# Fitting a minibinder to a HIT domain-containing protein

A phenylalanine projects from the last helix of the target, a HIT domain-containing protein from Candidatus Gottesmanbacteria. The starting 69-residue minibinder surrounds this ring with hydrophobic side chains and pairs its third strand with a nearby target strand.

Target sequence: MSRDCVFCRIVSRSEPADIVFESKSYLAFMDKYPQSAGHLQLIPKTHYHWIYELPDMGEIFSLAQKITHAIIPVLGADHIALGTFGNEVPHAHIWIVPYYSKQYQIQEGRRSESRINQRQKLYKLIFLRLAKEVFV

Starting binder: MDDLSPEELIEMLENKNPGYKFKLLENEDGTYTLIVARRSGDQYFYFYAPGTKDEIKEILKEFLELLEE

Predicted structure:
């Protein structure tokens, strides 16, 4: 475990984060600087630099799929973008980024975006759905 | 249901849903963290939500409704 890695510090709780889900091997938390309402990070608890260095890359993506299916309806997302990175934070992570329809935004932008952008309300919606639907 | 404490709501949830365990932790600032644990085989899965006492009561009421469906 690297003490210089911010995600390792989140796993150890020495760095604060809005953790929504934890298993033996994985942790999910709300992104501190989200690309969109409901943007989540999913990481291995063990430090690997790149996602393809995990012992079971398929397992973390299976979990990402379950999380995605659970949150799309409750967030009203049009779709989810999944991405993985390792340059700026050298700890494998999957971004789970909800996208919202432009037509939906134009017609309901003032109501829908305001409700979804409220971090505490998003936390509750994600928690309820994950706690019911995401288990392995 | 509006009369029930978070602890009483947790008891109802656990009695009706034996695969779920709930814990309520009081944070230093007077808010709470609700922890839900679910067991699958030899592993536990944990889900977390923070809130005021009133917010936690609403979450627990919504969970009662959600798990009945």
């Amino acid at each position: 475990m690297s003490r210089d890695c911010v995600f390792c510090r989140i796993v150890s709780r020495s760095e604060p984060a809005d953790i929504v889900f934890e298993s033996k091997s994985y942790l999910a938390f709300m992104d501190k600087y989200p690309q969109s309402a409901g943007h989540l990070q999913l990481i291995p608890k063990t430090h690997y630099h790149w996602i393809y260095e995990l012992p079971d890359m398929g397992e973390i993506f299976s979990l990402a799929q379950k999380i995605t299916h659970a949150i799309i309806p409750v967030l009203g997302a049009d779709h989810i973008a999944l991405g993985t990175f390792g340059n700026e934070v050298p700890h494998a992570h999957i971004w789970i980024v909800p996208y919202y329809s432009k037509q939906y935004q134009i017609q309901e932008g003032r109501r829908s975006e305001s409700r979804i952008n409220q971090r505490q309300k998003l936390y509750k919606l994600i928690f309820l759905r994950l706690a019911k639907e995401v288990f392995v | 249901m509006d009369d029930l404490s978070p602890e009483e709501l947790i008891e109802m949830l656990e009695n009706k849903n034996p695969g779920y365990k709930f814990k309520l932790l009081e944070n230093e600032d007077g808010t709470y963290t609700l922890i839900v644990a679910r067991r699958s085989g030899d592993q536990y899965f944990y889900f977390y939500a923070p809130g005021t006492k009133d917010e936690i009561k609403e979450i627990l009421k919504e969970f009662l409704e959600l798990l009945e469906e």

Every structure and binding effect described here is a computational prediction, and none is measured. All swaps are in the binder, and each candidate is built from and compared with the template, the best design so far.

## The third strand and second helix

Candidate 1 combines p.Phe45Met and p.Leu67Arg, and predicted affinity falls sharply. In the template, Phe45 rests against target Phe21, Ser23 and Val136, while Leu67 meets target Lys132. Methionine removes a rigid ring and arginine puts positive charge near a lysine. Either might hurt, but no reliable pose emerges to show how.

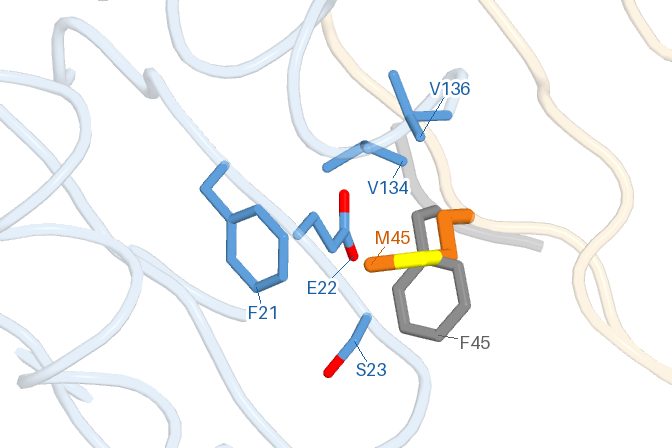
The p.Phe45Met swap near target Phe21, Ser23 and Val136, with the old side chain gray, the new one orange and target residues blue. Throughout, dashed lines are the polar contacts of just the one model drawn; the description keeps to bonds found in a majority of the models.

Candidate 2, with p.Val36Ile, p.Ala49Ile and p.Glu62Tyr, underperforms badly in silico. Binder Val36 and Ala49 both touch the target's helix phenylalanine, Phe127, so larger residues may crowd it. Tyrosine also cannot reproduce Glu62's salt bridge to target Lys124. The complex is too uncertain to separate these possibilities.

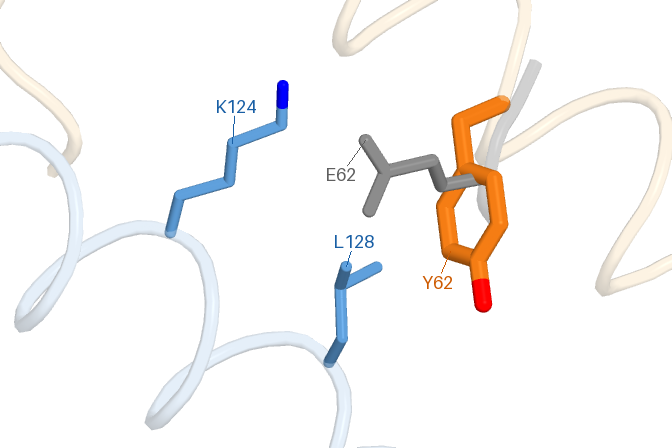
The p.Glu62Tyr swap beside target Lys124 and Leu128.

Candidate 3 carries only p.Tyr44Asn, and predicted affinity rises. Both side chains merely graze target Glu22, Ser23 and Lys24, so the benefit is probably indirect. Elsewhere, binder Gln43 gains a hydrogen bond to the target's Lys24 backbone, and binder Glu58 a salt bridge to target Lys124. This becomes the template.

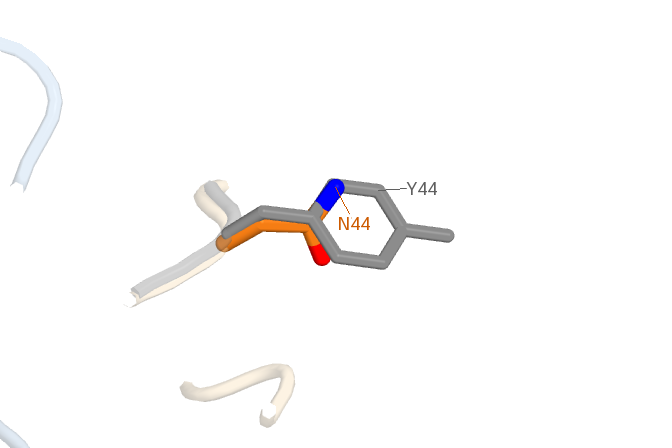
The p.Tyr44Asn swap, with no target residue close enough to draw.

## Around target Phe127 and the chain's end

In candidate 4, p.Ala49Phe is predicted to be very harmful. Alanine touches only target Phe127, whereas the ring also reaches Lys124 and Leu128. However, binder Leu34 and Val36 lose Phe127, and the Glu58 salt bridge disappears. In this setting, the added bulk seems to displace existing packing.

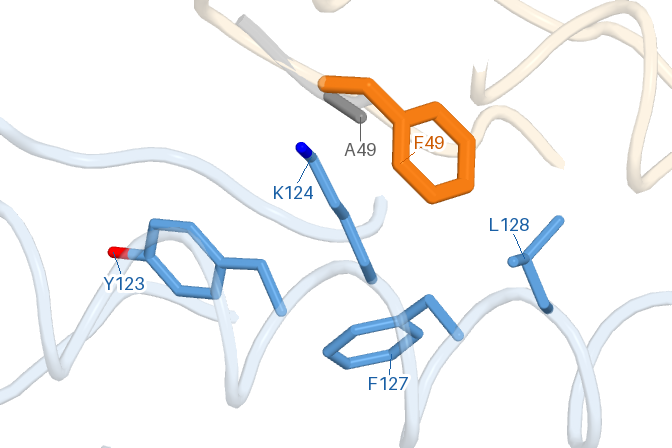
The p.Ala49Phe swap among target Tyr123, Lys124, Phe127 and Leu128.

With p.Ser40Ile, p.Phe45His and p.Ile59Ala, candidate 5 has much lower predicted affinity. Isoleucine lacks the hydroxyl with which Ser40 can bond to the target's Val136 backbone, histidine brings polarity near target Phe21, and alanine shortens a contact with target Lys124 and Phe127. Without a trustworthy pose, the cause stays open.

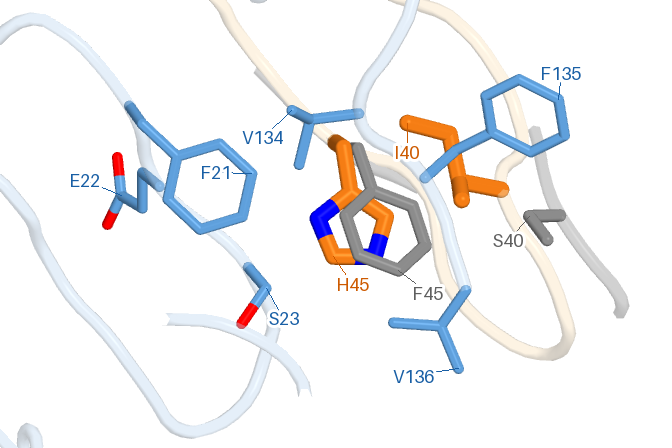
The p.Phe45His and p.Ser40Ile swaps, laid onto the template's pose near target Phe21, Phe135 and Val136.

Candidate 6 introduces p.Arg38Tyr, p.Phe47Val and p.Pro50Trp, and predicted affinity falls steeply. Tyr38 loses arginine's hydrogen bonds to the target backbone at Ala131 and Lys132. Phe47 spans target Phe21, Phe127, Leu130, Ala131 and Val134, but the shorter valine gives up Phe21 and Val134 while gaining Phe135. Trp50 adds contact with target Gln120, which apparently cannot compensate.

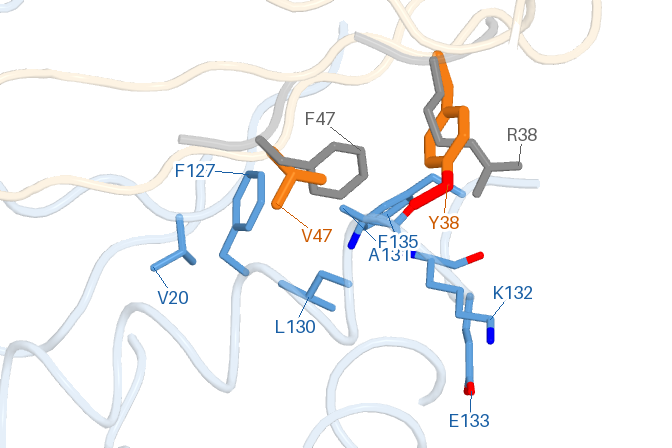
The p.Phe47Val and p.Arg38Tyr swaps near target Phe127, Leu130, Ala131, Lys132 and Phe135.

Candidate 7 pairs p.Ala49Phe with p.Pro50Thr and outperforms the template in silico. Phe49 now lies against target Tyr123, Lys124 and Phe127, without dislodging binder Leu34 or Val36. Thr50 keeps proline's backbone hydrogen bond to target Gln120 and adds another to Tyr123. Only Thr50 distinguishes this from candidate 4, suggesting that replacing the rigid proline lets the ring settle. Both swaps enter the template.

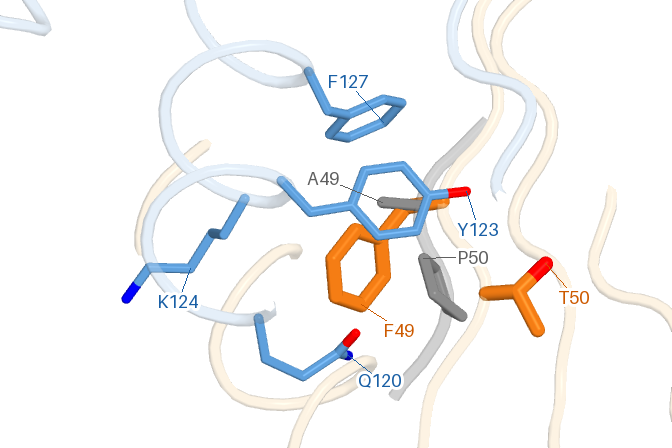
The p.Ala49Phe and p.Pro50Thr swaps beside target Gln120, Tyr123, Lys124 and Phe127.

For candidate 8, p.Ser40Ile, p.Gln43Glu and p.Ile59Ala together are predicted to be helpful. Ile40 trades target Val136 for hydrophobic contact with Phe135. Glu43 hydrogen-bonds to the target's Lys24 backbone, which Gln43 only brushes in the template. Ala59 keeps target Lys124 but releases Phe127, perhaps leaving room for the binder's Phe49, absent in candidate 5. No swap earns individual credit, and all three carry forward.

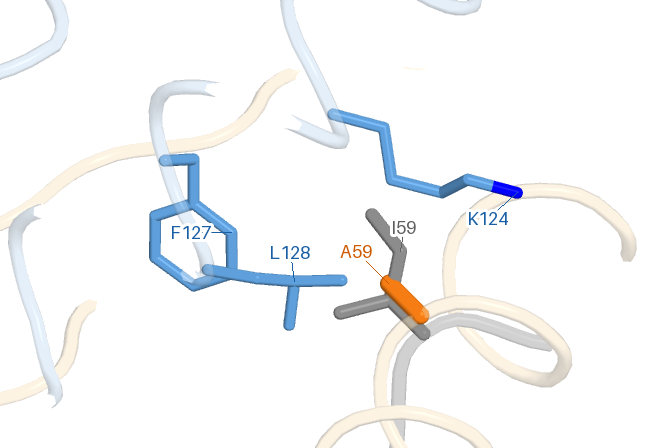
The p.Ile59Ala swap near target Lys124, Phe127 and Leu128.

## The patches at target Phe21 and Gln120

Candidate 9 brings p.Phe45Ser, p.Gly51Gln and p.Glu55Thr, and predicted affinity is far lower. Serine offers little surface to target Phe21 and Phe135, threonine may be too short to keep Glu55's hydrogen bond to target Gln120, and replacing Gly51 restricts the backbone. These remain guesses, because the pose is unreliable.

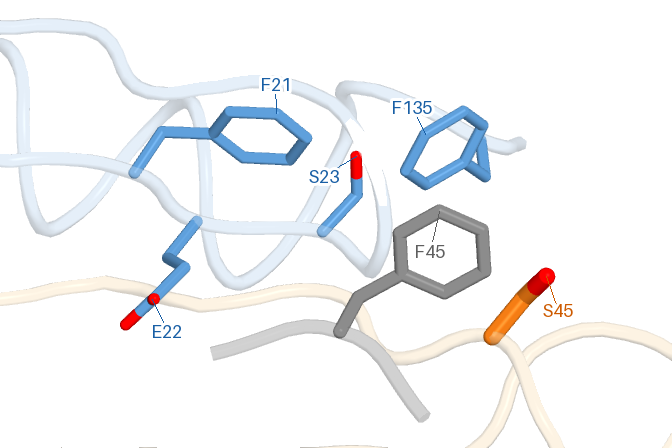
The p.Phe45Ser swap, laid onto the template's pose near target Phe21, Ser23 and Phe135.

Candidate 10, carrying p.Phe45Trp, p.Tyr46Leu and p.Ala59Leu, underperforms in silico. Trp45 extends to target Leu63, Leu46 keeps the backbone pairing with target Glu22, and Leu59 adds target Phe127 and Leu128. Yet binder Phe47 loses target Val134, and Phe49 loses Gln120. The extra bulk may shift neighbours out of place.

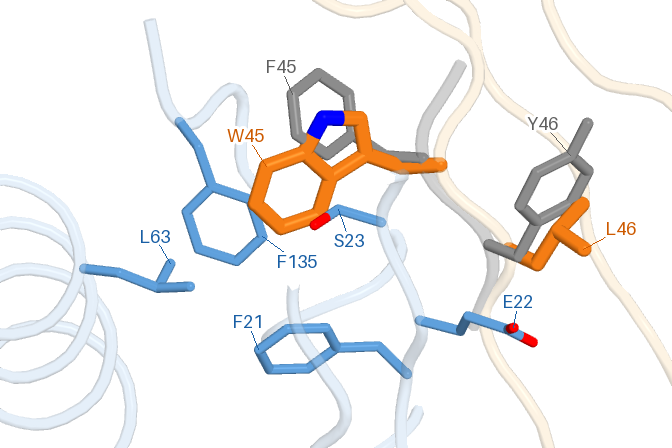
The p.Phe45Trp and p.Tyr46Leu swaps near target Phe21, Glu22, Leu63 and Phe135.

In candidate 11, p.Glu43Gln, p.Phe49Tyr and p.Leu67Thr leave predicted affinity about level. Tyr49 keeps the ring's contacts and adds a hydrogen bond to target Gln120. Meanwhile, Gln43 lets go of target Lys24 and Thr67 scarcely reaches target Lys132. Gains and losses may cancel, and the template stays.

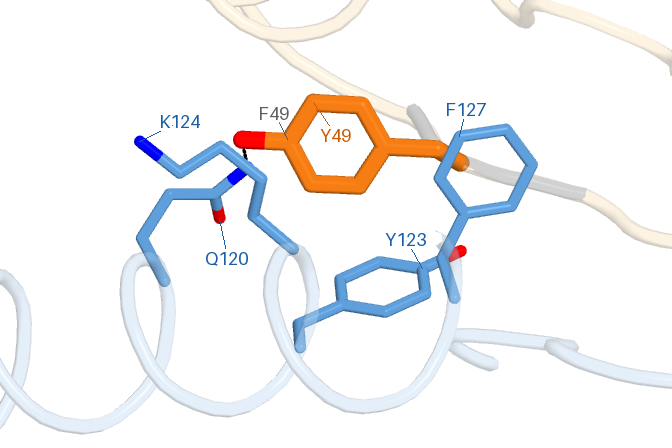
The p.Phe49Tyr swap among target Gln120, Tyr123, Lys124 and Phe127.

Candidate 12's lone swap, p.Phe45Tyr, is predicted to be harmless, though no improvement. Both rings meet target Phe21, Ser23 and Phe135. The hydroxyl apparently fits without finding a partner, and the template keeps phenylalanine.

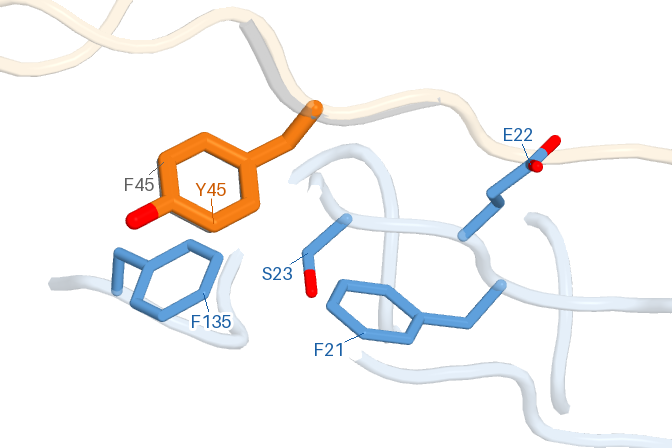
The p.Phe45Tyr swap beside target Phe21, Ser23 and Phe135.

Candidate 13 combines p.Glu43Asn, p.Phe45Asn and p.Phe49Leu, with little change in predicted affinity. Asn43 loses the bond to target Lys24, and Leu49 retains target Tyr123, Lys124 and Phe127. Asn45 gives up target Ser23 but still touches Phe21 and Phe135, and hydrogen-bonds to the Val136 backbone. That bond may offset the missing ring. The template stands.

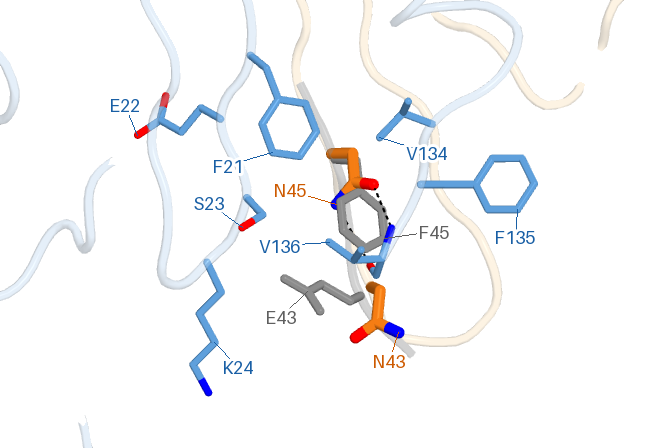
The p.Phe45Asn and p.Glu43Asn swaps near target Phe21, Lys24, Phe135 and Val136.

## Both faces of the paired strand

With p.Phe47Leu, p.Tyr48Gln and p.Glu62Ile in candidate 14, predicted affinity falls a long way. Leu47 misses target Val134. Gln48 keeps tyrosine's hydrogen bonds to target Arg13 and the Val20 backbone but loses Glu22. Ile62 touches target Leu128 and forfeits the Lys124 salt bridge, although binder Glu58 picks one up. Any of these losses could contribute.

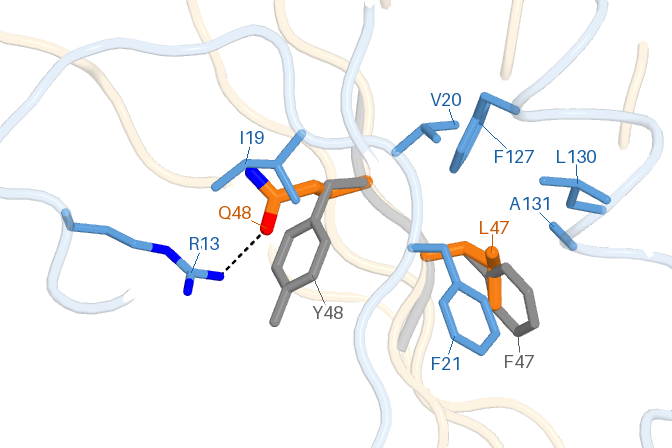
The p.Tyr48Gln and p.Phe47Leu swaps near target Arg13, Ile19, Phe21, Phe127 and Leu130.

Candidate 15 makes p.Tyr48Ile, p.Glu58Gln and p.Phe63Leu, and performs much like the template in silico. Ile48 drops the hydrogen bonds to target Arg13 and Glu22 but keeps Ile19 and the Val20 backbone pairing, so tyrosine's hydroxyl looks dispensable. Glu58 has no lasting target contact to lose, and Leu63 retains target Leu128 while releasing Ala131. Nothing carries forward.

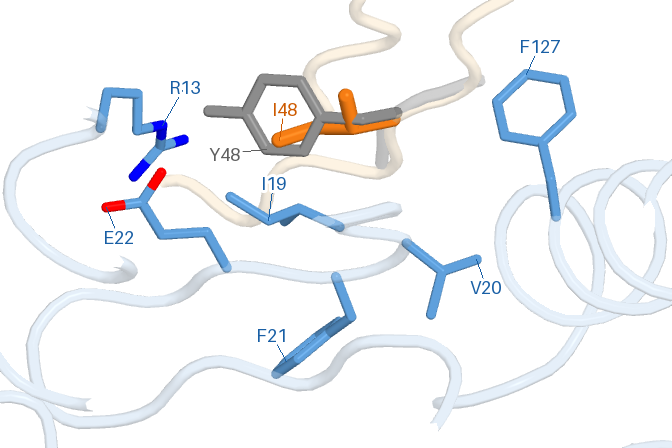
The p.Tyr48Ile swap near target Arg13, Ile19, Val20 and Glu22.

In candidate 16, p.Asn44Ser leaves predicted affinity essentially unchanged. Like asparagine, serine hardly meets the target, just skimming Ser23. A salt bridge appears between binder Glu69 and target Lys132 without evident benefit, and the template remains.

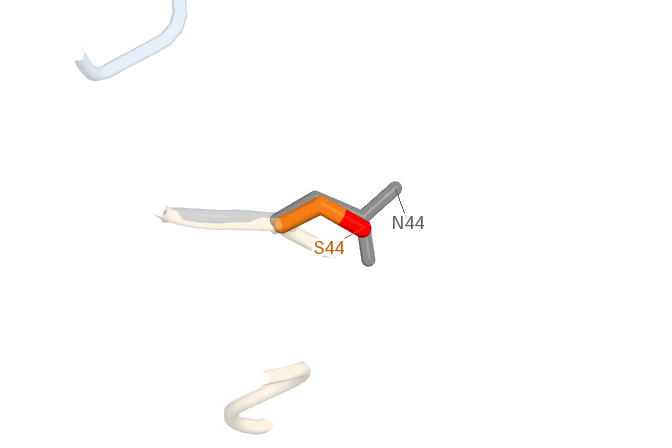
The p.Asn44Ser swap, with no target residue near enough to show.

## The whole interface

The best design is candidate 8, carrying p.Ser40Ile, p.Gln43Glu, p.Tyr44Asn, p.Ala49Phe, p.Pro50Thr and p.Ile59Ala. Its predicted affinity is far higher than the starting binder's, and its interface is modelled with confidence.

Final binder: MDDLSPEELIEMLENKNPGYKFKLLENEDGTYTLIVARRIGDENFYFYFTGTKDEIKEALKEFLELLEE

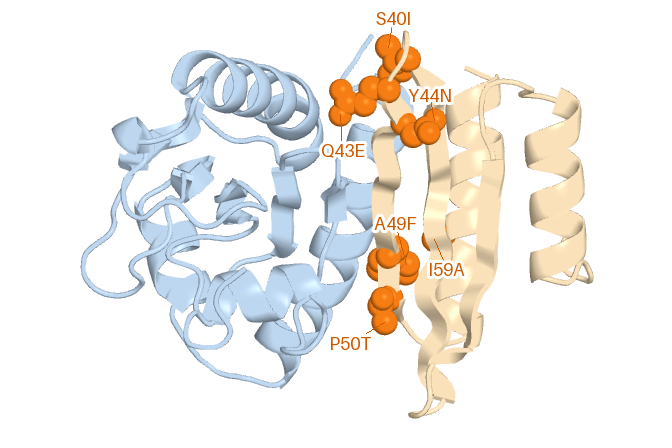
The final complex, with the target pale blue, the binder pale orange and side chains that differ from the start as orange spheres.

The predictions favor a binder whose positions 46 and 48 pair through the backbone with target Glu22 and Val20, while Leu34, Val36, Phe47 and a large hydrophobic residue at 49 surround target Phe127. Phenylalanine at 49 is favored with Thr50, and tyrosine or leucine appears tolerable there. Position 45 suits phenylalanine or tyrosine against target Phe21, though asparagine can serve in combination. A small polar residue suits 44, and Ile40, Glu43 and Ala59 are favored as a set.

The models also favor keeping Arg38 for the target's Ala131 and Lys132 backbone, and Glu62 for target Lys124. Every candidate replacing Arg38, Phe47 or Glu62 fares much worse, although always with other swaps present. The clearest thing to avoid is Phe49 beside Pro50, and more generally any added bulk that gains contacts by displacing those already there.